Interviewer: The target is an ABM domain-containing protein from a Gemmatimonadota bacterium: MSCTVIVEFRATQEGAAEFRQSLHEALRTTRNYDGNLMCEELHNQDDPCSFVVFQKWSERAKQEAYLNWRGETGLMDEIGPLLDGDPTIRIFDQIPTG

The starting antibody Fv, with heavy chain (HC) and light chain (LC) each numbered sequentially, is: VH: QVQLQESGPGLVKPSETLSLTCTVSGGSVISGDLIWGWIRQPPGKGLEWIGSINDGRKTRYNPSLKSRVTISVDTSKNQFSLKMNSMTAADTAVYYCARRDFGYDSDDGPHPLPKKDYWGQGTLVTVSS VL: QSALTQPPSVSGAPGQRVAISCTGSSADVGGYLLIHWYQQLPRTAPKLLIYGSNEHISGVPDRFSGSQSGTSASLVITGLQPEDEADYFCQSFEIFKRTKVFGTGTKVTVL

In silico complex, binder last:
Amino acid sequence: MSCTVIVEFRATQEGAAEFRQSLHEALRTTRNYDGNLMCEELHNQDDPCSFVVFQKWSERAKQEAYLNWRGETGLMDEIGPLLDGDPTIRIFDQIPTG
Amino acid sequence: QVQLQESGPGLVKPSETLSLTCTVSGGSVISGDLIWGWIRQPPGKGLEWIGSINDGRKTRYNPSLKSRVTISVDTSKNQFSLKMNSMTAADTAVYYCARRDFGYDSDDGPHPLPKKDYWGQGTLVTVSS
Amino acid sequence: QSALTQPPSVSGAPGQRVAISCTGSSADVGGYLLIHWYQQLPRTAPKLLIYGSNEHISGVPDRFSGSQSGTSASLVITGLQPEDEADYFCQSFEIFKRTKVFGTGTKVTVL
């Protein structure tokens, strides 16, 4: 079952520039991970510390495997110190418009 | 075939520092993300994760133990180490080293192989008062 | 803080089906935890049995299966055999805390 994922990050003031660079590089791998259909990085125009990653996955199980892989292989060890609090992850069904 | 073996003292006095080493033998032509960890199990009880180090550089520790634990790697000796300060009787346990392989090769590789866990046989560490 | 709760014991006769639950709290990441299952035979190191929802490690019999929904996971053994008598632990990685958490453990007894 496919899903749409929104991940929200808040960086610290002093970490925002490094976080942006690190996130950009990490998302190259995300776009190539089995099951990823789309991954976009958004930066809040009014808040330099606020970032959103918008993703679509072919199957929720593949998104979950990806997230576990990221957790175990250390992305959060790299970016976590740059963040002001935990990211939020919300997972959605896409409702067709018609 | 990868094999892990714990070595170190079986007996530690209260308040002293435990030092354990995990030696890795056997080769793998497969490269990938490697997670090294220490886990302990008090006799007759469950498993407690102590900490881990990924790809030899970044460490993570169980928050309840963080103030007294150090994990390090010595790449020249193919060894992975645990130091735990201020040992007490509550730290008596079988200590395991473990390695989790996330499959092959590149940081842009999209196809993780099935997970492989390698565990040492464990070493009992007794803290005698 | 975070814990993965399992029943202390389950039992069944040879050939029967047993199920072991593993439940995290809602504070443990909702549906983001990928639950793995370990078997620990007496006086041996734990052995990874099921990775994630239902990926079998090489050599694991088909009678073992896993499923996961939300903060809950289940390990099912169909056709229970005497050699399946062991302790079973679920394990998850708390992504944002960067910590591993083991379940409380379940002893499976074959009657």

Where does it sit?

Designer: Mainly along the target's helical stretch from E64 to D77, reaching over to strand residues I89 and I91. Acidic E72 and D77 lie alongside hydrophobic L67, W69 and M76. Antibody residues always carry HC or LC here; the others are the target's. All structures and binding changes are computed from predicted interfaces, not measured.

Interviewer: What comes of the first step, HC R60→S with LC F96→S?

Designer: The modelled interaction gets weaker. HC S60 hydrogen-bonds to D77 but gives up arginine's salt bridge there and its bonds to the G71 and E72 backbone. LC S96 loses the ring's packing against M76, D86, P87 and I89. Either loss could be responsible.

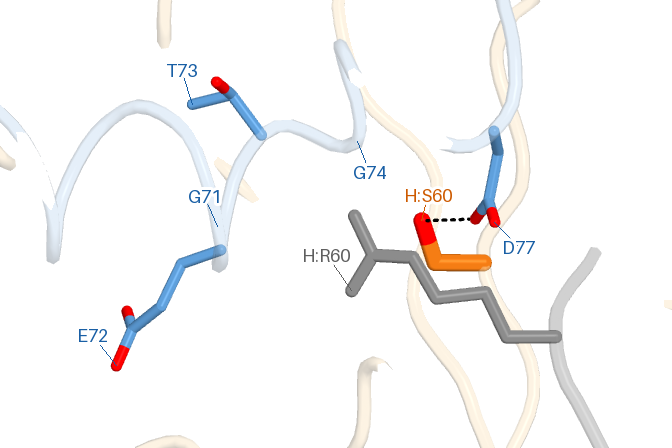
HC R60→S beside target G71, E72, T73, G74 and D77, with the old side chain gray, the new orange and target residues blue. Here and below, any dashes link polar atoms that lie close in one sampled model; the text goes by what most predictions agree on, which may be fewer bonds.

Interviewer: And LC I95→F with LC F96→Y?

Designer: Predicted binding is about unchanged, so the start remains the incumbent, our best design so far. In CDR-L3, LC F95 reaches G71 and M76 as well as L67, while LC Y96 trades M76 and I89 for a hydrogen bond to the P87 backbone. Gains and losses may cancel.

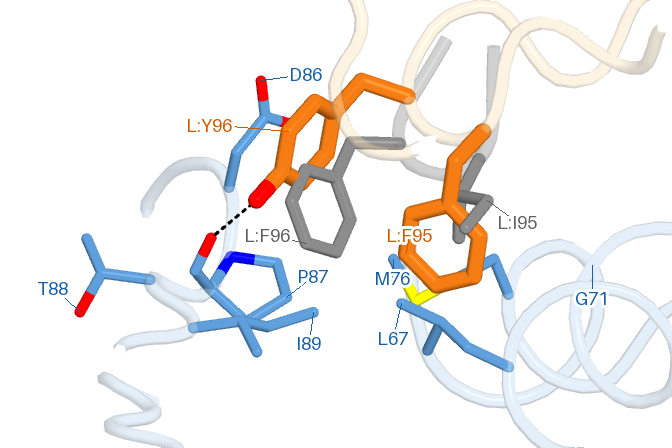
LC I95→F and LC F96→Y with target L67, G71, M76, D86, P87 and I89.

Interviewer: How about HC I35→T with LC L34→H?

Designer: That pair is inferior by the score. HC T35 swaps packing on E72 for a bond to its backbone, and LC H34 adds a hydrogen bond to N68. Perhaps the new bonds don't repay the cost of taking polar groups out of water.

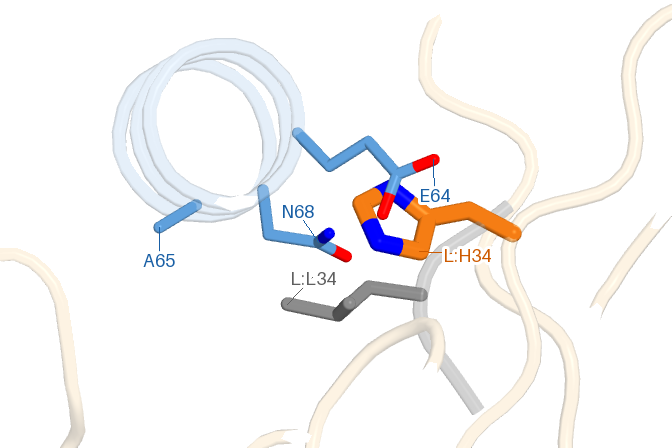
LC L34→H with target E64, A65 and N68.

Interviewer: What does the framework mutation LC Y51→D do?

Designer: It is predicted to improve binding and joins the incumbent. Local contacts don't explain why: tyrosine's hydrogen bond to N68 goes, and aspartate only grazes that residue. Elsewhere, HC Y104 settles against T29, Y33 and W69, while HC R100 loses its E72 salt bridge. The benefit may come from that rearrangement of CDR-H3.

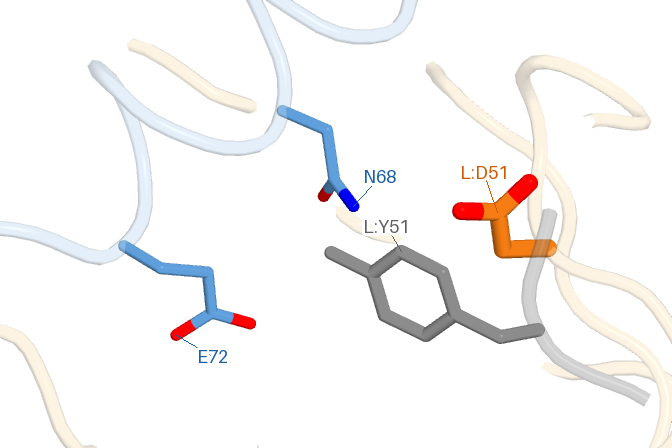
LC Y51→D with target N68 and E72.

Interviewer: Then LC L34→I, in CDR-L1?

Designer: The modelled interaction weakens. Isoleucine keeps N68 but packs against L67 instead of E64, and HC Y104 leaves T29 and Y33. The two side chains are similarly hydrophobic, so shape probably matters here.

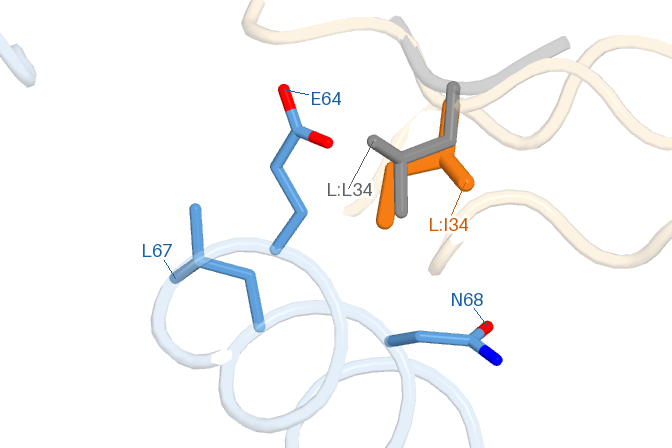
LC L34→I with target E64, L67 and N68.

Interviewer: What about HC S106→L with LC F93→L?

Designer: Together they are predicted to impair binding. HC L106 meets T29 where serine met W69, and HC Y104 loses both, possibly displaced. LC L93 retains G71 and E72, though its share in the result is unknown.

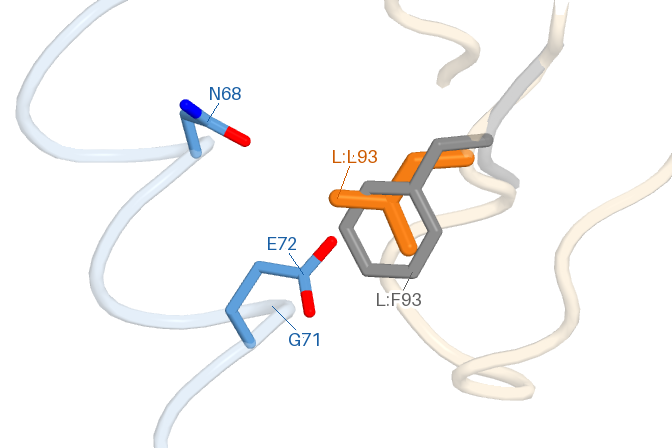
LC F93→L with target N68, G71 and E72.

Interviewer: And HC Y104→H with LC S53→N?

Designer: By the score, that is far inferior. Histidine fails to hold tyrosine's contacts with T29, Y33 and W69, and LC N53 loses serine's close fit against E64 and A65. Two patches loosen at once, which may explain the size of the drop.

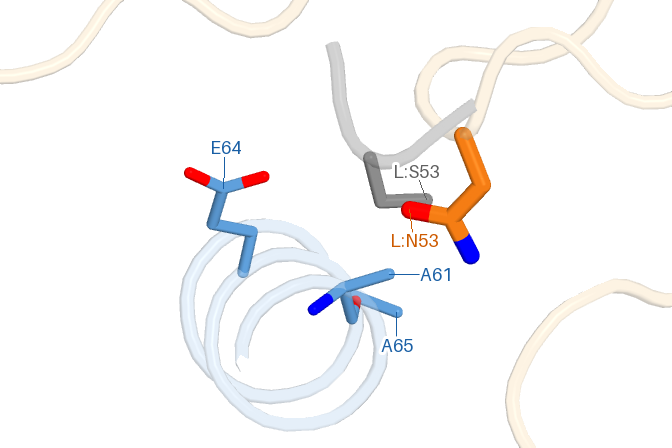
LC S53→N with target A61, E64 and A65.

Interviewer: How does LC D51→N with LC F96→W fare?

Designer: The modelled interaction gets weaker. LC N51 has no lasting contact, and LC W96 touches the same residues as phenylalanine. However, the antibody shifts and HC Y104 comes off T29 and Y33. The lost charge or the larger ring could be the cause.

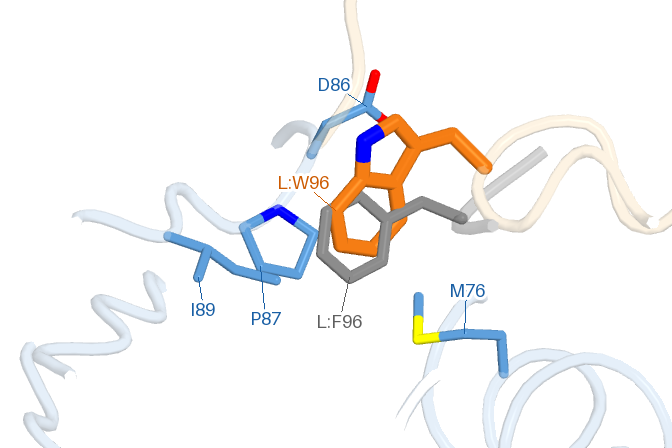
LC F96→W with target M76, D86, P87 and I89.

Interviewer: What follows from HC R60→L with HC F102→N?

Designer: This step is predicted to impair binding greatly. Leucine cannot supply arginine's D77 salt bridge or its hydrogen bonds to the E72 and T73 backbone. HC N102 keeps W69 but loses E72, and the antibody moves. Both mutations take contacts from E72, suggesting it is an anchor.

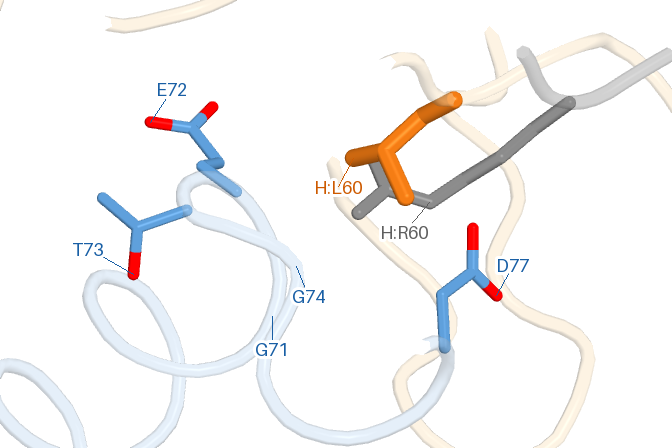
HC R60→L with target G71, E72, T73, G74 and D77.

Interviewer: And HC N54→F with HC K58→S, in CDR-H2?

Designer: The modelled interaction gets stronger, and both carry forward. HC F54 lies against T73 and G74, which asparagine only brushed, and HC S58 hydrogen-bonds to D77 where lysine packed. A flat ring plausibly suits the exposed backbone around a glycine, but the credit can't be divided.

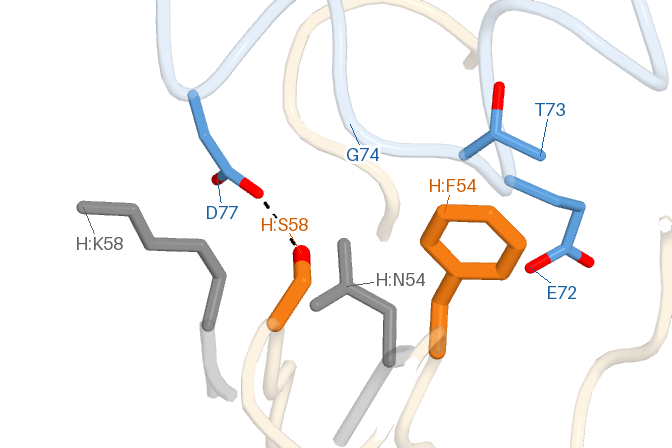
HC N54→F and HC K58→S with target E72, T73, G74 and D77.

Interviewer: What happens with LC K100→D?

Designer: The modelled interaction becomes much weaker. This CDR-L3 lysine's salt bridge to E72 disappears and the antibody repositions. Aspartate probably repels the glutamate, and a regained bridge from HC R100 doesn't make up for it.

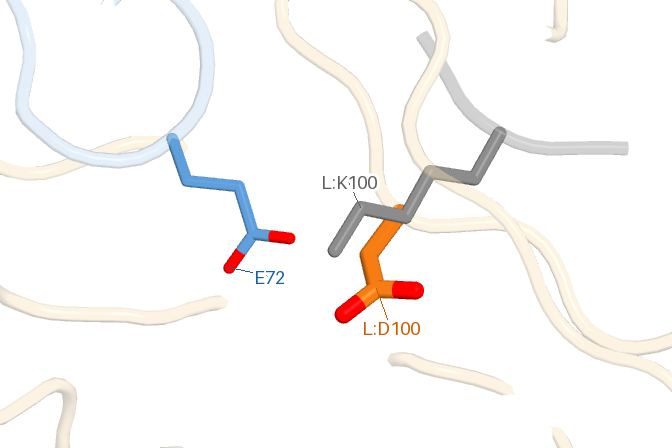
LC K100→D with target E72.

Interviewer: How about HC R60→Y with LC E55→I?

Designer: That pair is superior by the score and enters the incumbent. HC R60, by now only bridging to D77, gives way to a tyrosine that packs against E72 and hydrogen-bonds to its side chain and backbone. LC I55 exchanges a K62 salt bridge for nonpolar contact with A61. Closer fit may outweigh the two lost bridges, though neither mutation is tested alone.

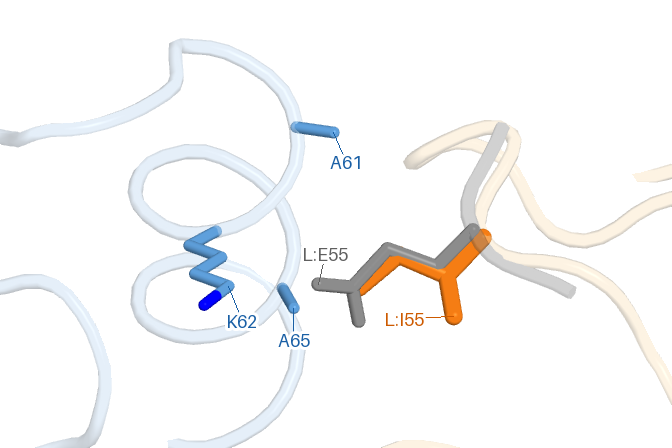
LC E55→I with target A61, K62 and A65.

Interviewer: And LC G52→A, in CDR-L2?

Designer: It is roughly level by the score, so glycine stays. Either residue merely skims E64, and the added methyl finds no packing of its own.

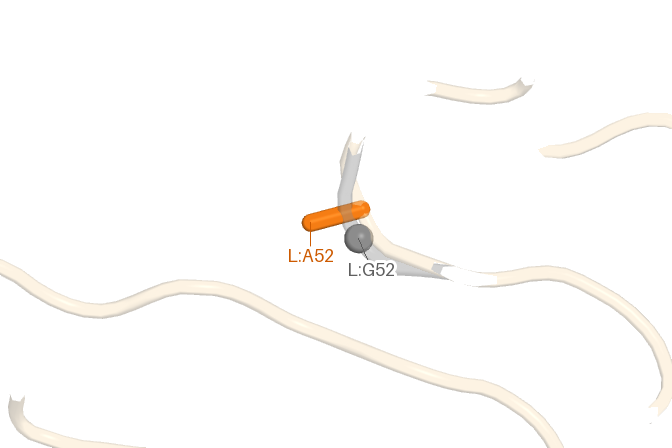
LC G52→A, with no target residue near enough to draw.

Interviewer: What does HC I35→Y do in CDR-H1?

Designer: It is predicted to impair binding severely. Isoleucine's packing on E72 is lost, tyrosine hardly reaches D77, and the antibody shifts, with HC Y60 losing its hydrogen bonds to E72. The ring is probably too bulky for this spot.

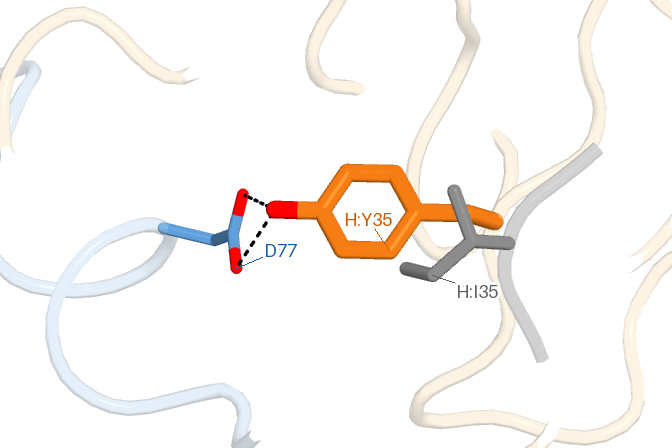
HC I35→Y near target D77, with the old binder laid onto the new pose.

Interviewer: Then LC G30→V with LC I95→L?

Designer: The result is far inferior by the score. LC V30 loses glycine's faint touch on D86, and LC L95 only brushes L67, where isoleucine packed. Hydrogen bonds from HC D33 to W69 and HC S58 to D77 also go. Altered loop shape or side-chain branching could be responsible.

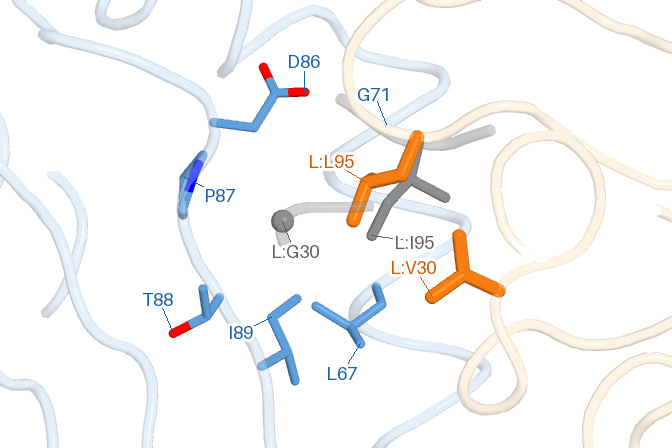
LC G30→V and LC I95→L with target L67, G71, D86, P87 and I89.

Interviewer: What about HC T59→N with LC L34→D?

Designer: The modelled interaction weakens sharply. HC N59 loses only a marginal contact with D77. LC D34 still lies against E64 and N68, but puts a negative charge beside a glutamate. That is a plausible cause, though unproven, and several HC hydrogen bonds also vanish.

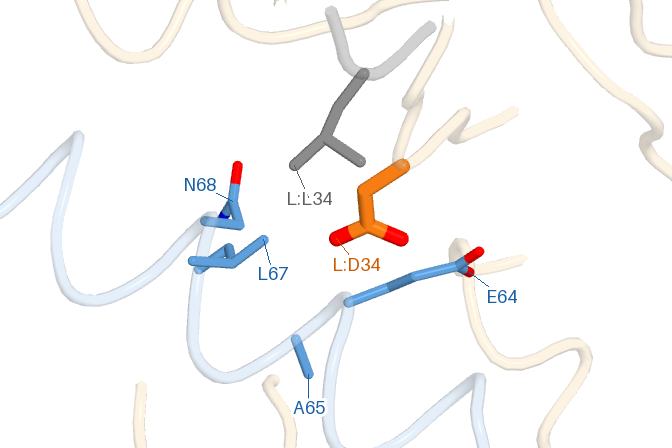
LC L34→D with target E64, A65, L67 and N68.

Interviewer: And HC I35→H with LC G52→Y?

Designer: They are predicted to impair binding heavily. HC H35 adds a bond to the E72 backbone, and LC Y52 packs against E64 and N68. Yet the antibody moves, taking HC F54 off T73 and HC Y60 off that same backbone. Making room for larger side chains seems to cost established contacts.

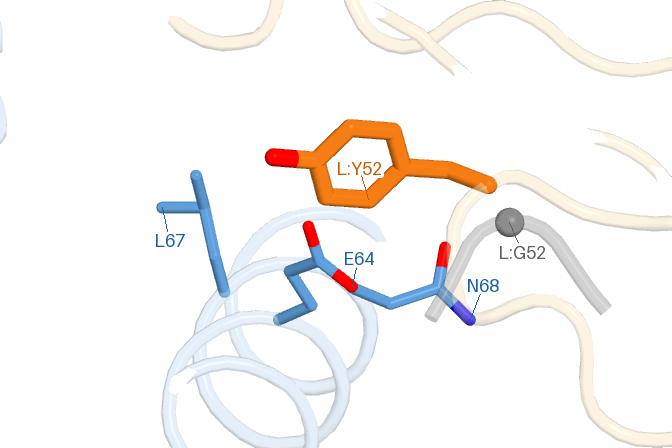
LC G52→Y with target E64, L67 and N68.

Interviewer: Which design comes out best overall?

Designer: The one carrying HC N54→F, HC K58→S, HC R60→Y, LC Y51→D and LC E55→I. It is far superior to the start by the score, and its interface is confidently predicted: VH: QVQLQESGPGLVKPSETLSLTCTVSGGSVISGDLIWGWIRQPPGKGLEWIGSIFDGRSTYYNPSLKSRVTISVDTSKNQFSLKMNSMTAADTAVYYCARRDFGYDSDDGPHPLPKKDYWGQGTLVTVSS VL: QSALTQPPSVSGAPGQRVAISCTGSSADVGGYLLIHWYQQLPRTAPKLLIDGSNIHISGVPDRFSGSQSGTSASLVITGLQPEDEADYFCQSFEIFKRTKVFGTGTKVTVL

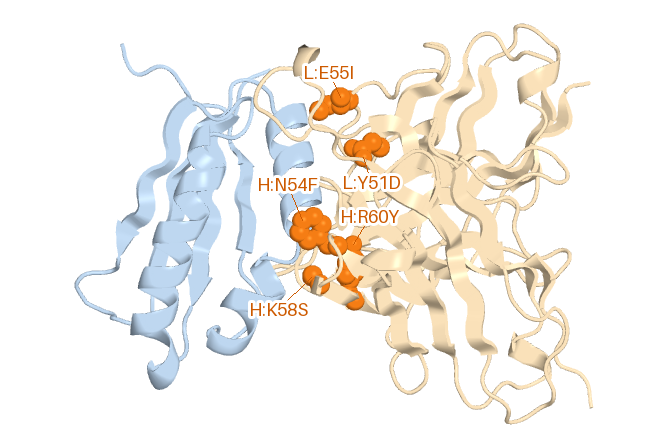
The whole final complex, with target pale blue, binder pale orange and side chains that differ from the start as orange spheres.

Interviewer: So what does this target want from a binder?

Designer: The predictions favor surrounding E72 with a positive charge at LC K100, a hydrogen-bonding ring at HC Y60, and nonpolar packing from HC I35, HC F102 and LC F93. Nearby, aromatic HC F54 covers T73, while small, polar HC S58 and basic LC R98 engage D77. LC Y32, LC I95 and LC F96 bring aromatic or branched side chains to the hydrophobic patch around L67, M76 and I89.

They also favor keeping LC L34 against E64 and N68, LC D51 in the framework, and LC I55 on A61 in combination with HC Y60. They disfavor an acid at LC 100, a bulky ring at HC 35 and, less certainly, polar replacements at LC 34. An added hydrogen bond or contact isn't enough in these models when the surrounding fit is lost.